The binder covers two helices of a secreted Streptomyces protein and the loop between them. This surface mixes leucines and a tryptophan with charged side chains, and the loop is largely polar and acidic.

Target sequence: MLDQLPALIGVVVGSFGSYAVQTLTERRRWRRQREERWDEKRFETYGRYANALKAQLRLTQRIGASLGYSDVVDPLAPADGLPLLADAESHRATEWEAVLLVGDAATVAAARRWHETIWTIQLLIREDSVDGELWTKAHRLASSARDAFYESARRDLGIGGAPPPSGQWPRQWQAELAG

Starting binder, a 94-residue minibinder: MKKKRKKRRKKIKKKLKELDKKPDNPKDGFKFVKKVIKEFKDKDDATYAIIIAALALDKIEDKNDDDGDDDDDDDDKLIDQLRQILRQLMAMRW

Predicted complex (target, then binder):
């Protein structure tokens, strides 16, 4: 009986060691998979939000062209365009909730600021007079806010662990959304 | 209608010219925005007050970053207050 104690102790120690290694390996795998999944969700969410804002801006510019602000080739009368703009804002608001769920504080703030600059341009298309200087300056604010959003979103995606398989993913999405 | 538009454009041009020269720090930015709100208090001018305030805030944030210095909590608080004021103006729309 006492001659079997070393063997029994070895089996018990070996079993706990094997279980511990297996547990740590599974925790590392699960964590990596979760981080990759959340990175993909954030990437998709930021892309959809950016697309929603670009759609609003495009509609705003088409209405602005009909009012004499810009040289966009596909003008849209306010009577036709303002209902479409309201629909685009409803869509943006839906995507905004997803940004609030997945975005870090800096990216959420940048997303909000970008929307605010788009909204100030929309104030101009609702006025009874044209001011080309304010139009140009408001667009510069929107362009800067857009860049700040993408800078923050890219940082968030890099800070969240392993970057997406392509470090160019945001640029690829930007090119498709811009086109 | 034409006289009102001309007077408004004159007011806007004057403020944009003032914005180019000043403000260049958060305290002067705050004073500038308060002055804009007072001068553009007419309901018809609210749009332009909002845009000029947004331009001022953008300039002040650029200047504060360019100084490369600054741990000044008072300046950060003023910038936050300016952003709050801008958002309140946008919500009230005048």

Binding has not been measured, so every structure and outcome here is a computed prediction. Replacements are always in the binder, and each variant is compared with its parent, the best design up to that point.

## Variant 1

Is R9N with I12V a gain, a loss or neutral for binding? A predicted gain. In binder helix 1, R9 only grazes target V130 and D131, whereas N9 hydrogen-bonds to the backbone of target S129. The smaller V12 keeps the contact with target L134. Binder R8 and K13 add contacts with the target loop, while Y48 loses its bond to S129. A closer fit to the loop may explain the gain, and both replacements carry forward.

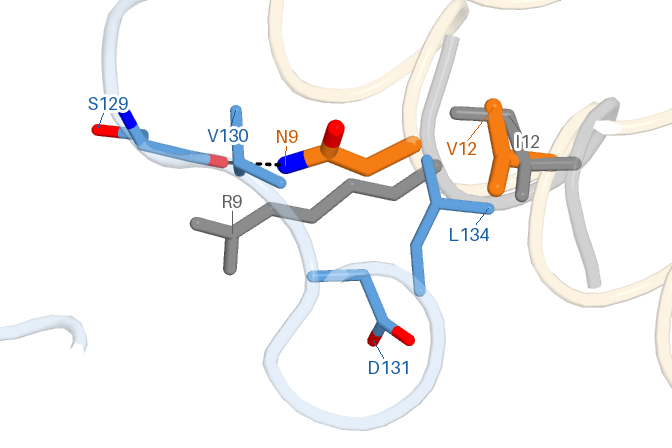
I12V and R9N beside target S129, V130, D131 and L134, with old side chains gray, new ones orange and target residues blue. In every panel, a dashed line is a polar contact in that particular model; the text goes by what most predictions agree on, which may be fewer bonds.

## Variant 2

After K35R and M90R, how well does the binder bind? Probably far less well. Position 35, in helix 2, has no steady target contact either way. In helix 4, R90 keeps methionine's contacts with target E116 and W119, adding a salt bridge to E116 and a hydrogen bond to T120. However, binder R8, N9 and K13 lose contacts with the target loop, which may outweigh those additions. The parent stays.

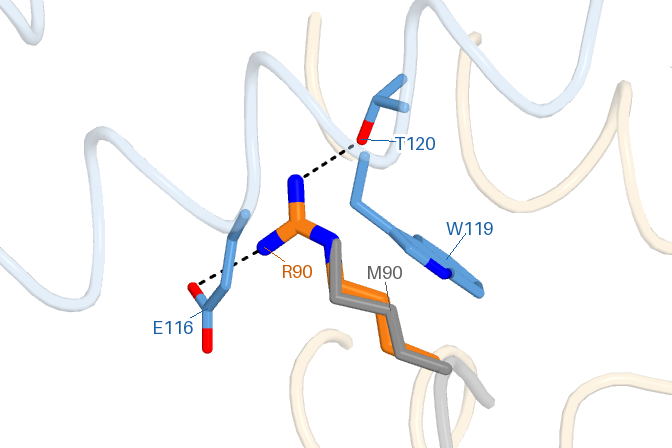
M90R with target E116, W119 and T120.

## Variant 3

Do I51R and M90L bring stronger binding? No, predicted binding weakens sharply, and the variant cannot be placed reliably. The parent's I51, in helix 3, nestles among target T120, L124 and L134, where burying a charge is likely costly. Branched leucine might also fit poorly against target W119. Neither replacement is kept.

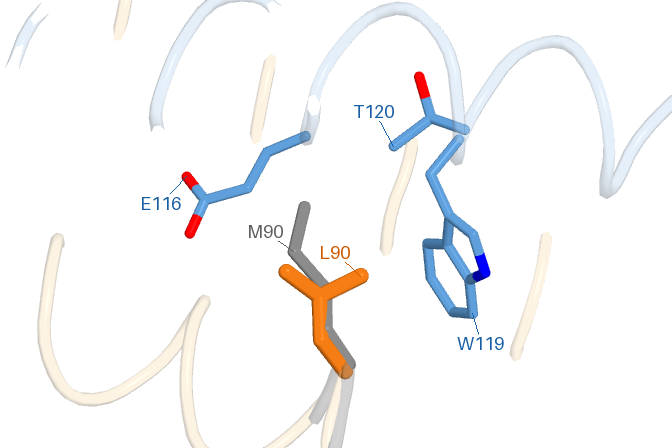
M90L laid onto the parent's pose, near target E116, W119 and T120.

## Variant 4

Do R5F and I51M amount to a gain, a loss or neither? Neither, in the prediction. F5 still touches target D128 and S129 but gives up the salt bridge to D128. M51 keeps target T120 and L134 and trades L124 for A138. This patch seems to accept another hydrophobic shape, though opposing effects could be cancelling. The parent remains.

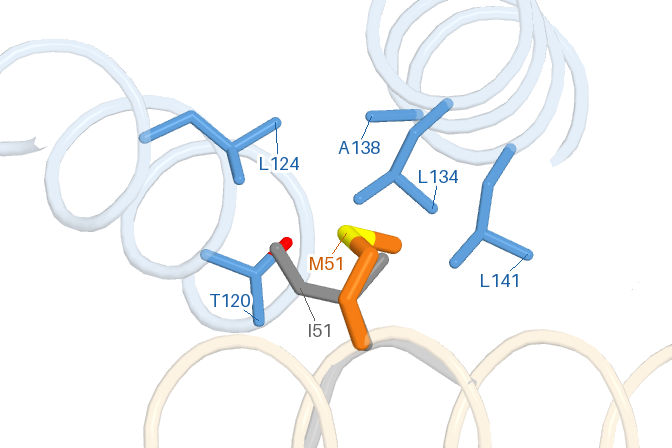
I51M among target T120, L124, L134, A138 and L141.

## Variant 5

How well does the binder bind with Y48F and D58N? Probably better than before. Both sit in helix 3. Without the hydroxyl, F48 loses a hydrogen bond to target E127, but it still touches E127 and L134 and adds L124 and V130. N58 lies against target L141 as aspartate does, minus the charge. Both plausibly suit these nonpolar neighbours, and they enter the parent together.

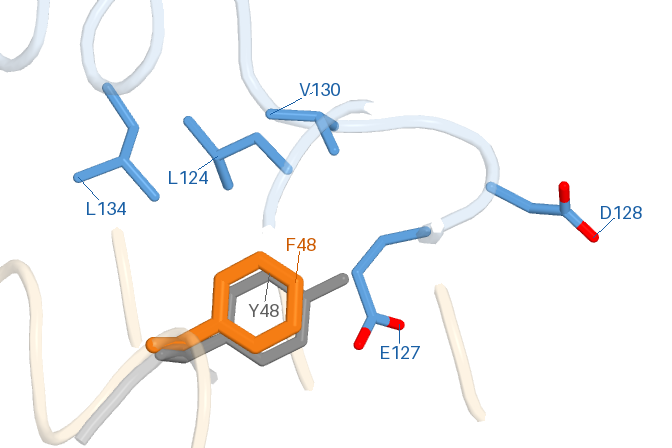
Y48F with target L124, E127, D128, V130 and L134.

## Variant 6

Do R8L and R93Q strengthen binding? No, it is predicted to be much weaker. Binder R8 hydrogen-bonds to the backbone of target D128 and S129, binder R93 rests against target W119 and L123, and both form salt bridges with E127. Neither new residue holds a steady contact, and binder N9 also loses its backbone bond. The acidic loop appears to favor long, positive partners here. The parent is kept.

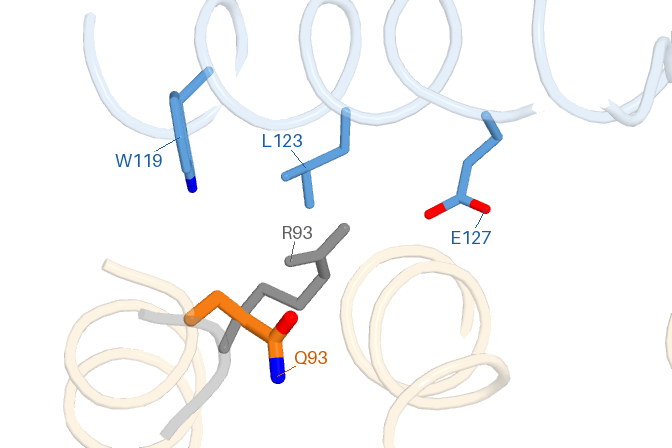
R93Q near target W119, L123 and E127.

## Variant 7

Gain, loss or neutral: where do V12D and N58V fall? They are a large predicted loss, with no dependable binding position. The parent's V12 touches target L134, so aspartate would probably press a charge against a leucine. The effect of valine beside target L141 cannot be separated from this. Both are dropped.

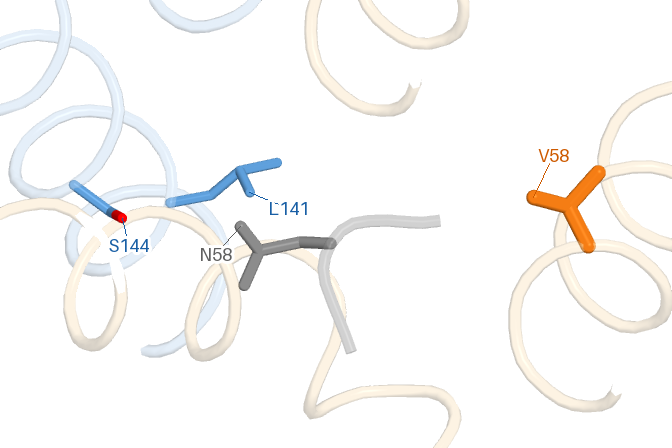
N58V laid onto the parent's pose, beside target L141 and S144.

## Variant 8

What becomes of binding after N58E and M90E? It is probably far weaker. E58 still touches target L141 but restores a negative charge there. E90 keeps contact with target W119 yet sits close to the like-charged E116. Binder R87 loses its packing against target R112 and E116, while binder E61 gains a salt bridge to R113. Repulsion is a plausible contributor, and the parent stands.

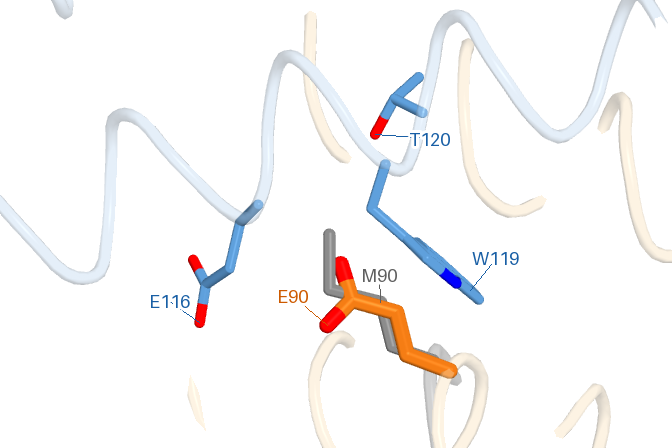
M90E with target E116, W119 and T120.

## Variant 9

Do R5D, K43P and W94R yield stronger binding? Yes, according to the prediction. D5 touches target S129 but exchanges a salt bridge with D128 for a like-charge approach. Position 43, in helix 3, has no steady contact before or after, and terminal R94 meets target W119 as tryptophan does. Binder M1 now reaches S129, while R8 loses its bridge to target E127. These contacts do not explain the gain. All three carry forward.

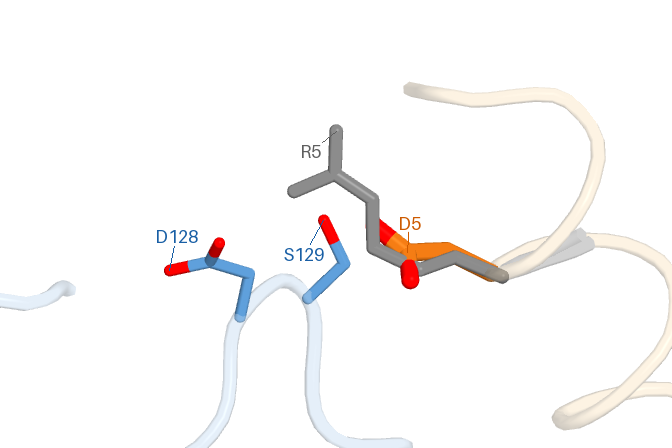
R5D beside target D128 and S129.

## Variant 10

Is M90R with R93K a gain, a loss or neutral? A large computed loss, leaving the binder's placement uncertain. In the parent, M90 and R93 both lie against target W119, and R93 also reaches L123 and E127. Lysine keeps the charge but lacks arginine's flat tip, and R90 adds a charge beside the ring. Either could disturb the fit, so the parent is unchanged.

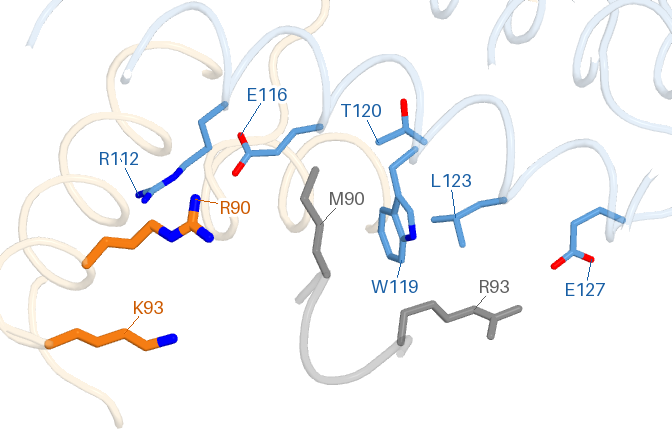
R93K and M90R laid onto the parent's pose, with target R112, E116, W119, T120, L123 and E127.

## Variant 11

With D44E, D69L and M90R, how well does the binder hold? Probably much less well. Position 44 only brushes target E127 in both forms, and position 69, in a binder loop, has no steady contact. R90 again forms a salt bridge with target E116, but binder R83 and R87 lose their packing against target R113 and R112, respectively. Helix 4 may be seated less well. None is retained.

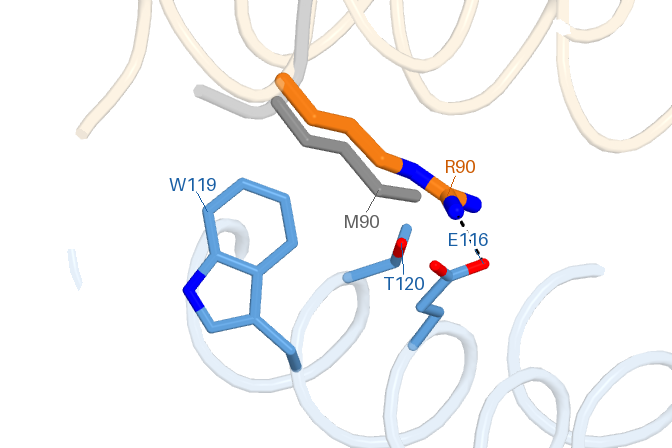
M90R alongside target E116, W119 and T120.

## Variant 12

Does pairing Q81K with M90R tighten binding? No, predicted binding falls steeply and no trustworthy arrangement emerges. The parent's Q81, in helix 4, has no steady target contact, whereas M90 touches target E116 and W119. Suspicion falls on M90R, common to several losses, though it is not tested alone. The parent stays.

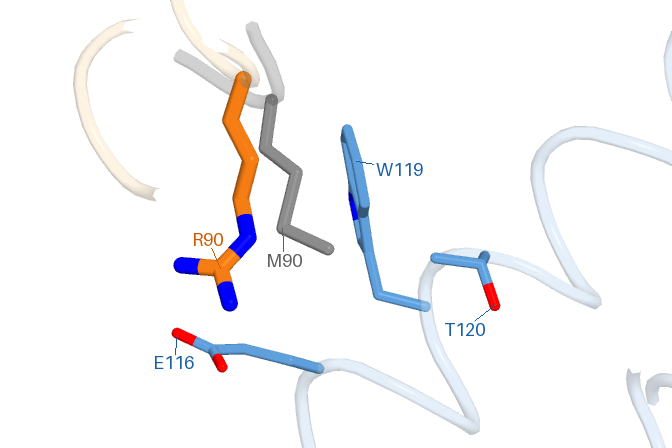
M90R laid onto the parent's pose, near target E116, W119 and T120.

## Variant 13

Do T47V and R87E count as a gain, a loss or neutral? A heavy predicted loss, without a reliable placement. The parent's T47 touches target L123 and hydrogen-bonds to E127 through a hydroxyl that valine lacks. Binder R87, although close to target R112 and R113, forms a salt bridge with E116 that glutamate could turn into repulsion. Both replacements are discarded.

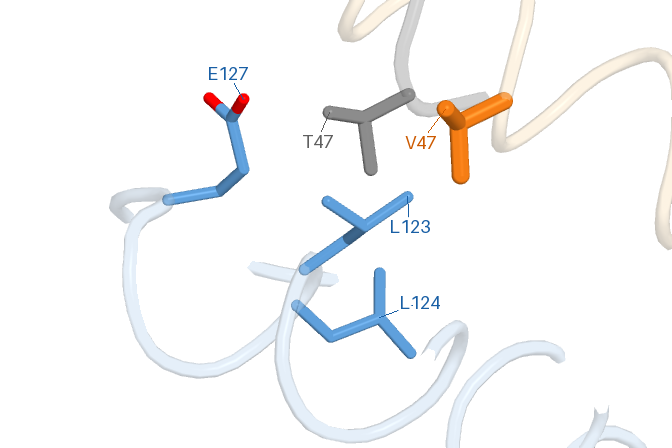
T47V laid onto the parent's pose, with target L123, L124 and E127.

## Variant 14

How does binding fare after D5R, D66A and M90R? It is probably far worse, and the model cannot settle on a complex. D5R restores an arginine that earlier parents carry beside target D128, and binder D66 has no steady target contact. Losing methionine against target W119 is therefore the likelier cause, though unproven. The parent remains.

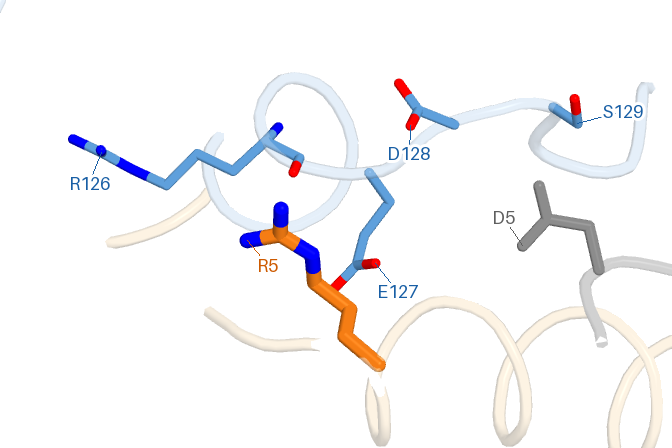
D5R laid onto the parent's pose, near target R126, E127, D128 and S129.

## Variant 15

Do N9V, L16K and M90A improve binding? No, it is expected to weaken greatly, with no convincing placement. V9 lacks the amide that can bond to the backbone of target S129. K16 would put a charge where leucine meets target E133, L134 and K137, and A90 offers little surface to target W119. Any of these could contribute, and none is kept.

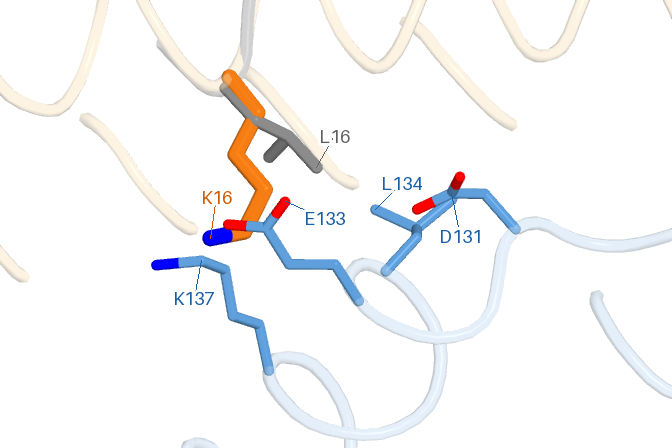
L16K laid onto the parent's pose, with target D131, E133, L134 and K137.

## What does this target want from a binder?

The best design is variant 9, which carries R5D, R9N, I12V, K43P, Y48F, D58N and W94R. It is predicted to bind far better than the start, with a confidently modelled interface.

Final binder: MKKKDKKRNKKVKKKLKELDKKPDNPKDGFKFVKKVIKEFKDPDDATFAIIIAALALNKIEDKNDDDGDDDDDDDDKLIDQLRQILRQLMAMRR

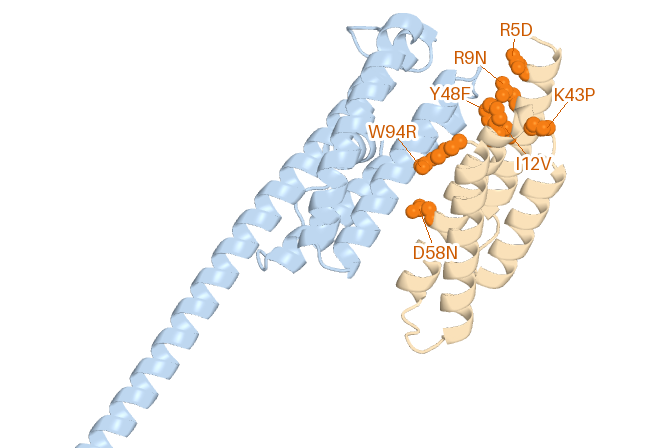
The final complex, with the target pale blue, the binder pale orange and side chains that differ from the start as orange spheres.

Since replacements always come in groups, preferences at single positions are inferences. The predictions favor a hydrophobic centre, with binder V12, L16, F48, I50, I51 and L55 covering target L123, L124, L134 and L141. Methionine appears tolerated at binder position 51, and neutral asparagine at 58 suits the edge beside target L141.

Along the target loop, they favor polar partners: binder R8 and N9 for the backbone, K13 for D131, and T47 and R93 for E127. Binder position 5 seems permissive. In helix 4, they favor R87 opposite target E116 and, most consistently, M90 against target W119, since every variant replacing it with arginine, leucine, glutamate or alanine fares far worse.

The predictions argue against charges at binder positions 12, 16 and 51, acids at 58, 87 and 90, and giving up the arginines at 8 and 93. An added salt bridge is no guarantee of better predicted binding, especially when contacts elsewhere are lost.